A binder to this site on the chorismate mutase domain-containing protein of unclassified Candidatus Peregrinibacteria faces a mixed, largely helical surface. Small nonpolar patches lie among several carboxylates and a lysine, so the problem is to cover hydrocarbon without stranding charged groups away from water or a partner.

Target sequence: MMIDDLRGQIDVLDKKILSLLKERFVIAQQIGDLKKGNDLPVVDEDREALILKKLAEVSIKEGLNPDFVCSVYELIFKESRRLQC

Starting design, a 71-residue minibinder: SEEEDLNAFRAYRRIAAPHVRAYQNKGGELSPDIRRRAEEAERLAESGSGVSSAELAARFKALVDELSPLL

Predicted structure:
């Protein structure tokens, strides 16, 4: 198997990652719209803290670096909050 | 492995702060016991003083596990 074949596989996975991220942001916007309609704050620190805990646990179980995964999701949370404003 | 323990330590340290913030932001006050353990865990993490990554991970994980149900 050549390196270029593996790079092609990574390119496919990157498109899937972006697609899933877009879907997640669409849902985050829908949640933001519902929060505005109910006078709820955009930032949900409880929810975000609980997501990070679950992601760390899953990462350890799946052999992913949990510190890296949590850092990625902190960026995702930042963008989600921006979209919900 | 030592690398796995280091990654777990860093992760649980990273998520302990948002748990504390979330709890305090909803009007919670840390018990004296949790406050003492949180301060000690951070001191040990900052000093690099002969405490293993596995022990640090366990300390921060215990804090997260105890705060999580309160959120």
């Amino acid at each position: 198997m050549m390196i270029d074949d593996l790079r092609g596989q990574i390119d496919v996975l990157d498109k899937k990652i972006l697609s899933l991220l877009k879907e997640r942001f669409v849902i985050a916007q829908q949640i933001g719209d519902l929060k505005k309609g109910n006078d709820l704050p955009v930032v949900d620190e409880d929810r975000e803290a609980l997501i990070l805990k679950k992601l760390a646990e899953v990462s350890i179980k799946e052999g992913l670096n949990p510190d890296f995964v949590c850092s990625v999701y902190e960026l995702i949370f930042k963008e989600s909050r921006r979209l919900q404003c | 492995s030592e690398e796995e323990d280091l990654n777990a330590f860093r992760a649980y340290r990273r998520i302990a702060a948002p748990h504390v913030r979330a709890y305090q932001n909803k009007g919670g006050e840390l018990s004296p016991d949790i406050r003492r353990r949180a301060e000690e865990a951070e001191r040990l993490a900052e000093s690099g003083s002969g405490v293993s990554s596995a022990e640090l991970a366990a300390r921060f994980k215990a804090l997260v596990d105890e705060l999580s149900p309160l959120l």

All structures and outcomes here are computed predictions, and none is a laboratory measurement. The starting design meets the target through its first and third helices and its terminal loop. Each trial alters the baseline, meaning the best design so far, and every change names a binder position.

Trial 1 makes R14→E/K26→R in the first helix. Binder R14 forms salt bridges with target D67 and E74 and lies against target C70 and S71, while binder K26 pairs with target D46. One would expect this variant to bind far more weakly than the baseline. It has no reliably modelled placement. A carboxylate facing two target acids is the likely cause, although the changes are not separated.

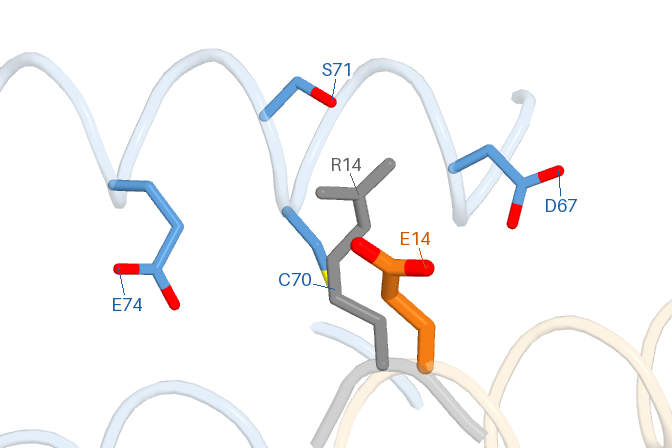
R14→E near target D67, C70, S71 and E74, with the old side chain in gray, the new one in orange and target residues in blue. The close-ups each come from a single predicted structure, whose polar contacts are dashed; a bond that most other predictions lack is treated as absent in the text.

Trial 2, R14→F/N25→D, replaces the same bridging arginine and a first-helix asparagine that hydrogen-bonds to target E45. Against the target, the variant is predicted to perform far worse than the baseline. Its binding geometry is uncertain. Phenylalanine cannot form salt bridges, and aspartate would bring like charge toward E45, so either could contribute.

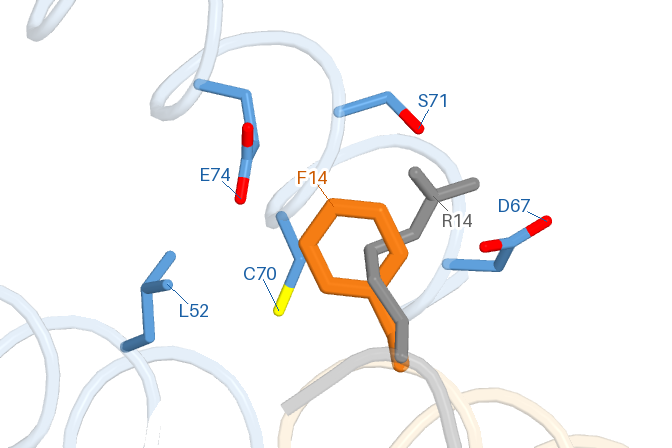
R14→F with target L52, D67, C70, S71 and E74.

Trial 3 makes H19→I, where the first-helix histidine rests on target A49. After this change, the predicted affinity is about the same, and the baseline stands. Isoleucine touches target K53 instead. Binder Y12 gains a hydrogen bond to target E57 and binder A11 reaches target I60, but some packing against target N65 and D67 disappears. These shifts may cancel.

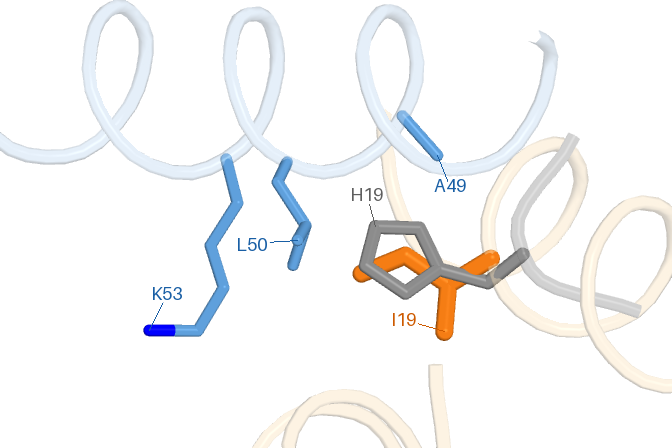
H19→I with target A49, L50 and K53.

Trial 4 is N7→F/V64→A. Binder N7, early in the first helix, touches target N65 and P66, and binder V64, in the third, touches target K53. For this pair, the prediction is much looser binding than the baseline's. No dependable complex emerges. The ring may fit poorly by the target's loop, or alanine may leave K53 less supported.

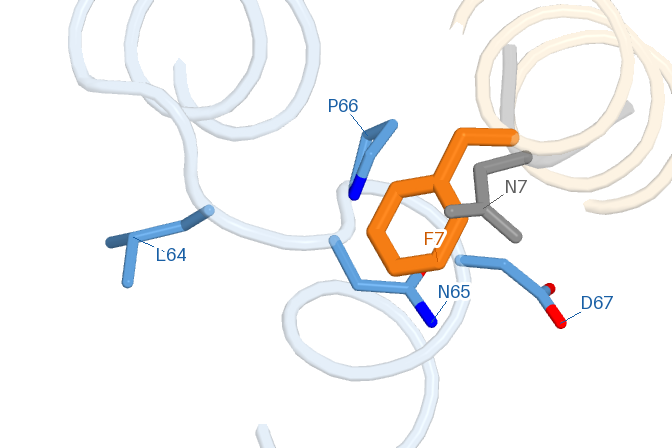
N7→F, overlaid on the earlier design's pose, with target L64, N65, P66 and D67.

Trial 5, H19→Y, returns to the histidine beside target A49. The variant would be expected to bind more weakly than the baseline. Tyrosine hydrogen-bonds to the A49 backbone and touches target K53, but binder I15 loses K53 and binder L71 loses target L50. Since isoleucine is tolerated here, the longer ring may be disturbing neighbouring packing by more than its hydrogen bond repays.

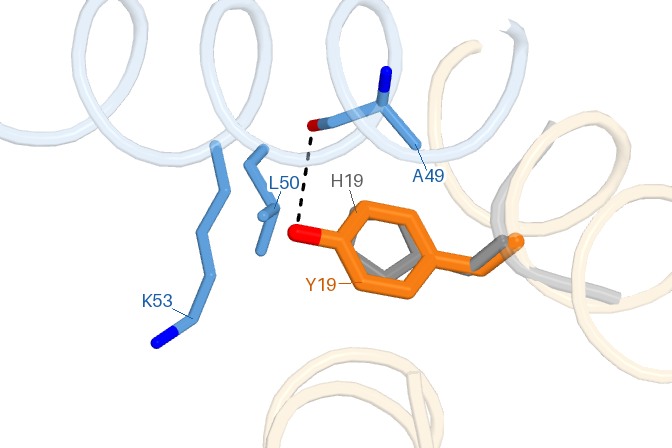
H19→Y with target A49, L50 and K53.

Trial 6, R14→D/S68→F, replaces the arginine that bridges target D67 and E74 and a third-helix serine lying against target K53. In the computed comparison, the variant fares far worse than the baseline. Its position on the target is unresolved. Aspartate probably repels the acids that arginine pairs with, though the added ring may also matter.

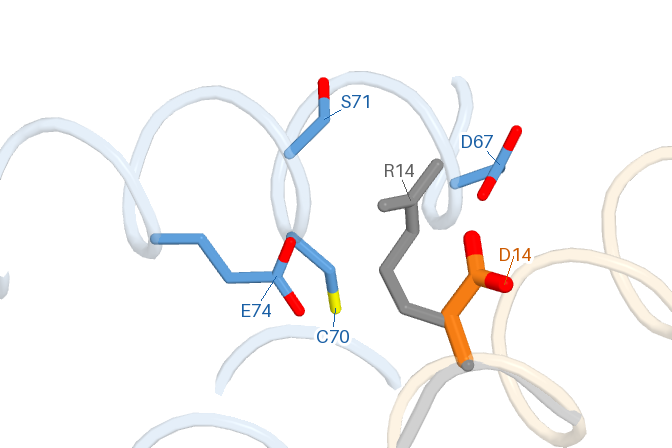
R14→D, overlaid on the earlier design's pose, with target D67, C70, S71 and E74.

Trial 7 makes Y12→K/L71→P. Binder Y12, in the first helix, contacts target I60, and the terminal L71 covers target D46 and L50. After these changes, the modelled affinity is far lower. New contacts cannot be assigned with confidence, but loss of nonpolar packing at either position is a plausible cause.

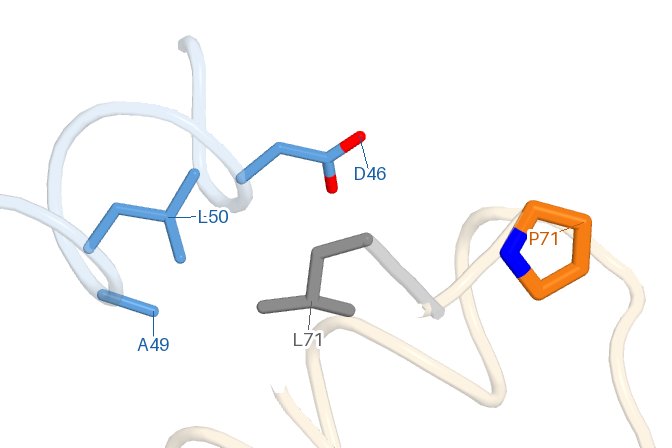
L71→P, overlaid on the earlier design's pose, with target D46, A49 and L50.

Trial 8, A8→V/Y12→I, alters adjacent turns of the first helix, where alanine grazes target I60 and P66 and tyrosine leans on I60. Here the prediction is looser binding than the baseline's. Valine now meets I60, but isoleucine makes no lasting target contact. The new packing may not replace what the longer tyrosine provides.

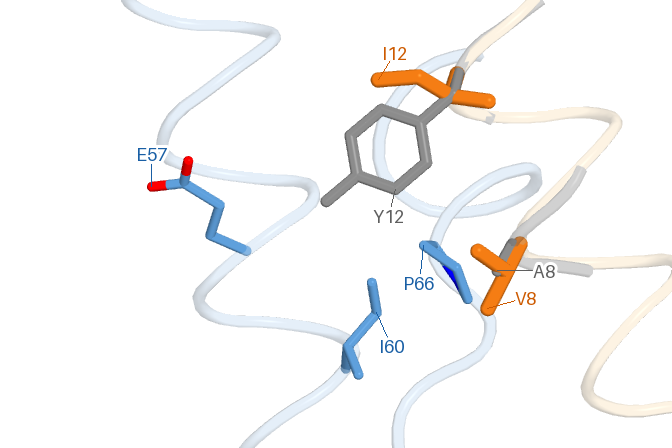
A8→V/Y12→I with target E57, I60 and P66.

Trial 9 makes A22→E at a first-helix alanine that sits against target E45. One would expect much weaker binding than with the baseline. The variant finds no well-defined position. A larger side chain probably fits poorly here, particularly one carrying negative charge toward target E45 and D46.

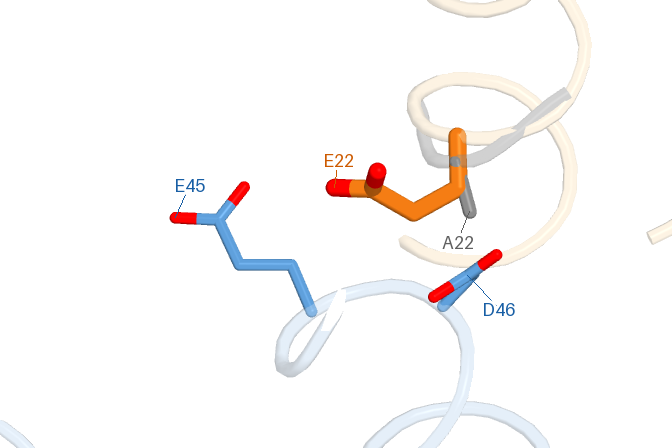
A22→E with target E45 and D46.

Trial 10, R14→Y, changes only the arginine paired with target D67 and E74. Against the target, this variant is predicted to do far worse than the baseline. It too lacks a trustworthy placement. With the position isolated, the simplest inference is that the salt bridges are needed, which also fits the glutamate, phenylalanine and aspartate variants.

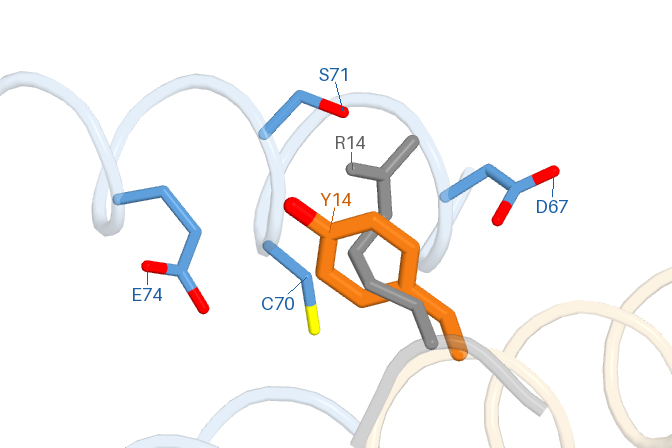
R14→Y with target D67, C70, S71 and E74.

Trial 11 makes V64→T, exchanging a methyl for a hydroxyl on a side chain that touches target K53. After this change, the predicted affinity is higher, and the variant becomes the baseline. Threonine keeps the contact, and binder H19 now reaches K53 as well. A small adjustment around the lysine may be responsible, since no new hydrogen bond appears.

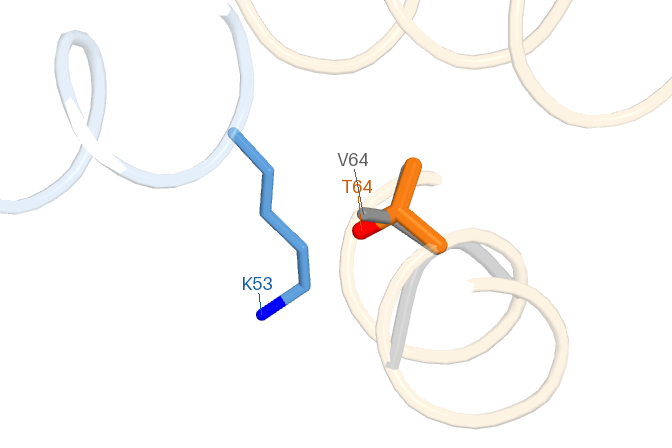
V64→T with target K53.

Trial 12, A11→V/A22→S, enlarges two first-helix alanines, the former against target P66 and D67 and the latter against target E45. For this combination, computed binding is far looser than the baseline's. No clear arrangement of the complex results. The helix may approach too closely for added bulk, but neither change is isolated.

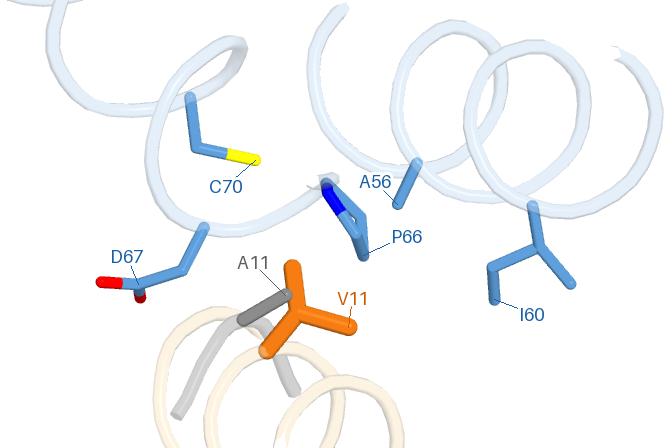
A11→V with target A56, I60, P66, D67 and C70.

Trial 13 is A8→T/L71→F. The alanine only brushes target I60 and P66, and the leucine lies on target D46 and L50. One would expect this variant to bind more tightly than the baseline, and both changes are carried forward. Threonine remains marginal, whereas phenylalanine adds target A49 to the leucine's contacts. Binder P18 settles against target L52 and binder K26 against D46, while binder A22 leaves target E45 and binder T64 eases away from target K53. Broader coverage by the ring is a plausible explanation, but the gain belongs to the pair.

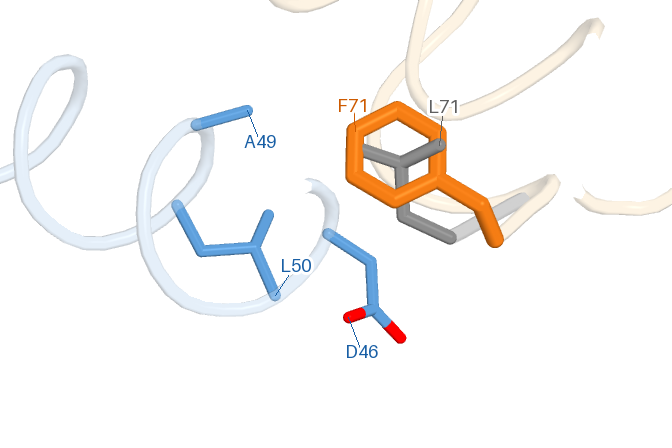
L71→F with target D46, A49 and L50.

Trial 14 makes A54→K/T64→V in the third helix, where the alanine has no stable target contact and the threonine now only skims target K53. The variant is predicted to outperform the baseline and replaces it. The restored valine packs against K53, binder S68 trades packing for a hydrogen bond to K53, and binder H19 loses touch with it. The new lysine makes no persistent contact, though it might complement the acidic site from a distance. Given trial 11, either the preference at position 64 depends on its surroundings or the lysine supplies the gain.

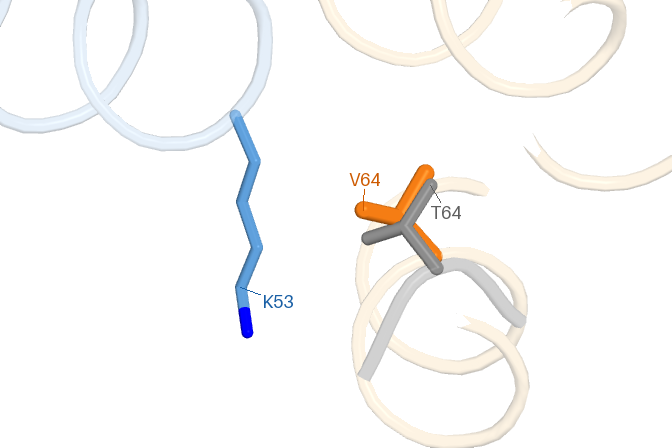
T64→V with target K53.

Trial 15, Y12→W, enlarges the ring that contacts target I60. After this change, the computed affinity is lower. Tryptophan spreads across target K53, A56, E57 and I60, while binder P18 loses target L52. The wider contact does not explain the decline, although the bulk may shift the first helix.

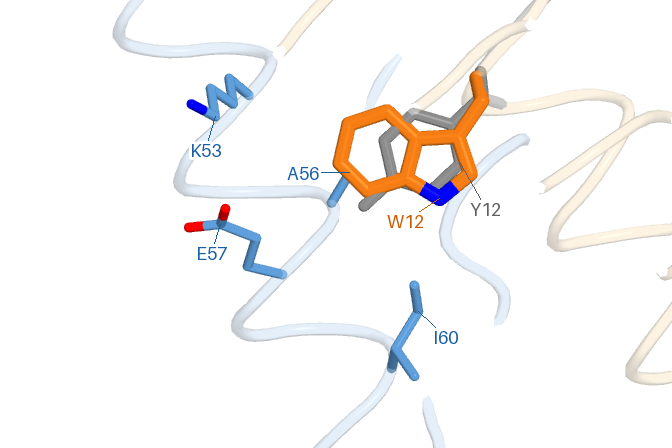
Y12→W with target K53, A56, E57 and I60.

Trial 16 makes R10→K/A22→L in the first helix, where the arginine touches target D67 and the alanine now touches target D46. For these changes, the prediction is far looser binding than the baseline's. Lysine retains D67 and leucine moves onto target E45. Binder N25 loses its hydrogen bond to E45, and binder P18 and K26 lose packing on target L52 and D46, respectively. Crowding at position 22 would fit the glutamate and serine variants too, although a cost from R10→K cannot be excluded.

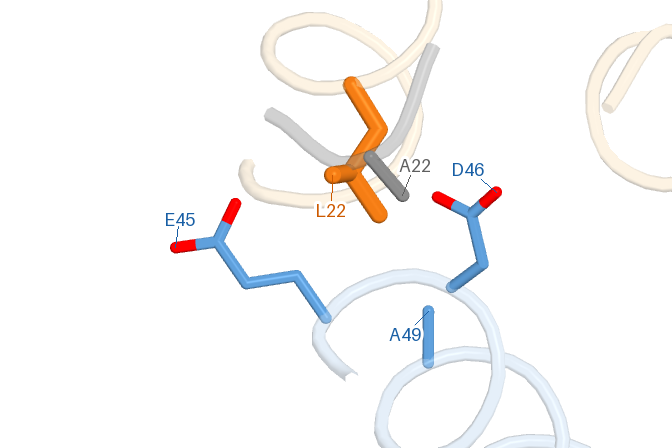
A22→L with target E45, D46 and A49.

Trial 17, V64→I/F71→Y, extends the valine on target K53 and the phenylalanine on target D46, A49 and L50. This variant would be expected to bind far more weakly than the baseline. Isoleucine keeps K53, which binder H19 also regains, and tyrosine loses A49. Such modest differences do not account for so large a drop; a poorly accommodated hydroxyl or extra bulk at position 64 may contribute.

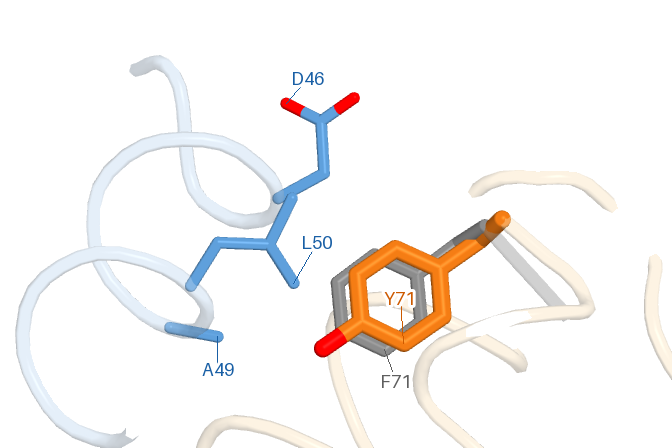
F71→Y with target D46, A49 and L50.

Trial 18 is N7→D/S68→Y. The asparagine touches target N65, and the serine hydrogen-bonds to target K53. Against the target, the variant is predicted to perform worse than the baseline. Aspartate contacts target N65 and P66, and tyrosine lies on target L50 and K53 without the hydrogen bond. Binder Y12 loses target I60, and binder I15 loses K53. The ring may displace existing packing, or the carboxylate may be unwelcome near target D67.

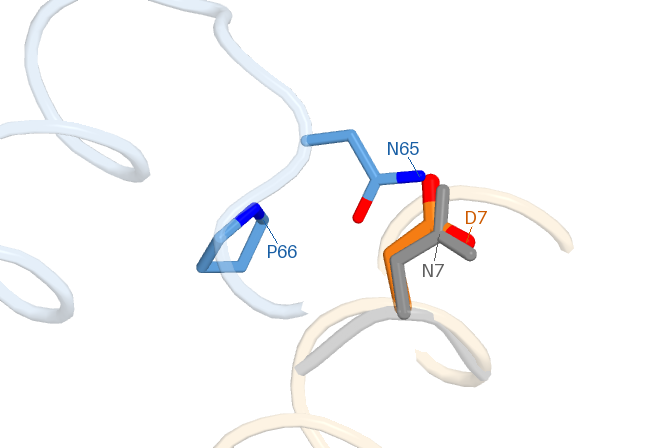
N7→D with target N65 and P66.

The best design overall comes from trial 14. It carries A8→T/A54→K/L71→F, with position 64 back at valine. Its interface is modelled with confidence, and it is predicted to bind far better than the starting design.

Final sequence: SEEEDLNTFRAYRRIAAPHVRAYQNKGGELSPDIRRRAEEAERLAESGSGVSSKELAARFKALVDELSPLF

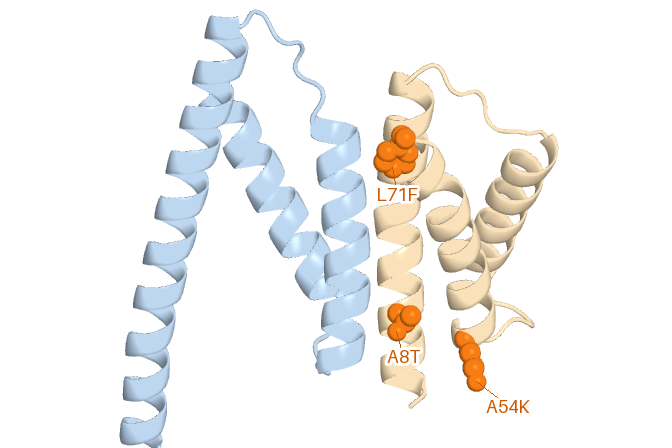
The whole final complex, with the target in pale blue, the binder in pale orange and side chains that differ from the start as orange spheres.

The predictions favor a binder whose first helix offers partners to the acids at both ends of the site. The clearest requirement is R14, bridging target D67 and E74, while binder N25 and K26 meet target E45 and D46. Between these ends, binder Y12, I15 and P18 cover target I60, C70 and L52, and position 19 accepts histidine or isoleucine. Alanine is favored at binder position 22 and, less certainly, at 11. The third helix surrounds target K53 with valine or threonine at 64, a salt bridge from D65 and a hydrogen bond from S68. The terminal F71 covers target D46, A49 and L50, although it, T8 and K54 are each favored only as part of a paired change.

The predictions disfavor acidic or aromatic replacements for binder R14, glutamate at 22, tyrosine at 19 and tryptophan at 12. Paired changes also caution against bulk at 22, rings at 68, and proline or tyrosine at 71. On this surface, a larger side chain tends to be favored only where it adds contact while leaving the established salt bridges and central packing in place.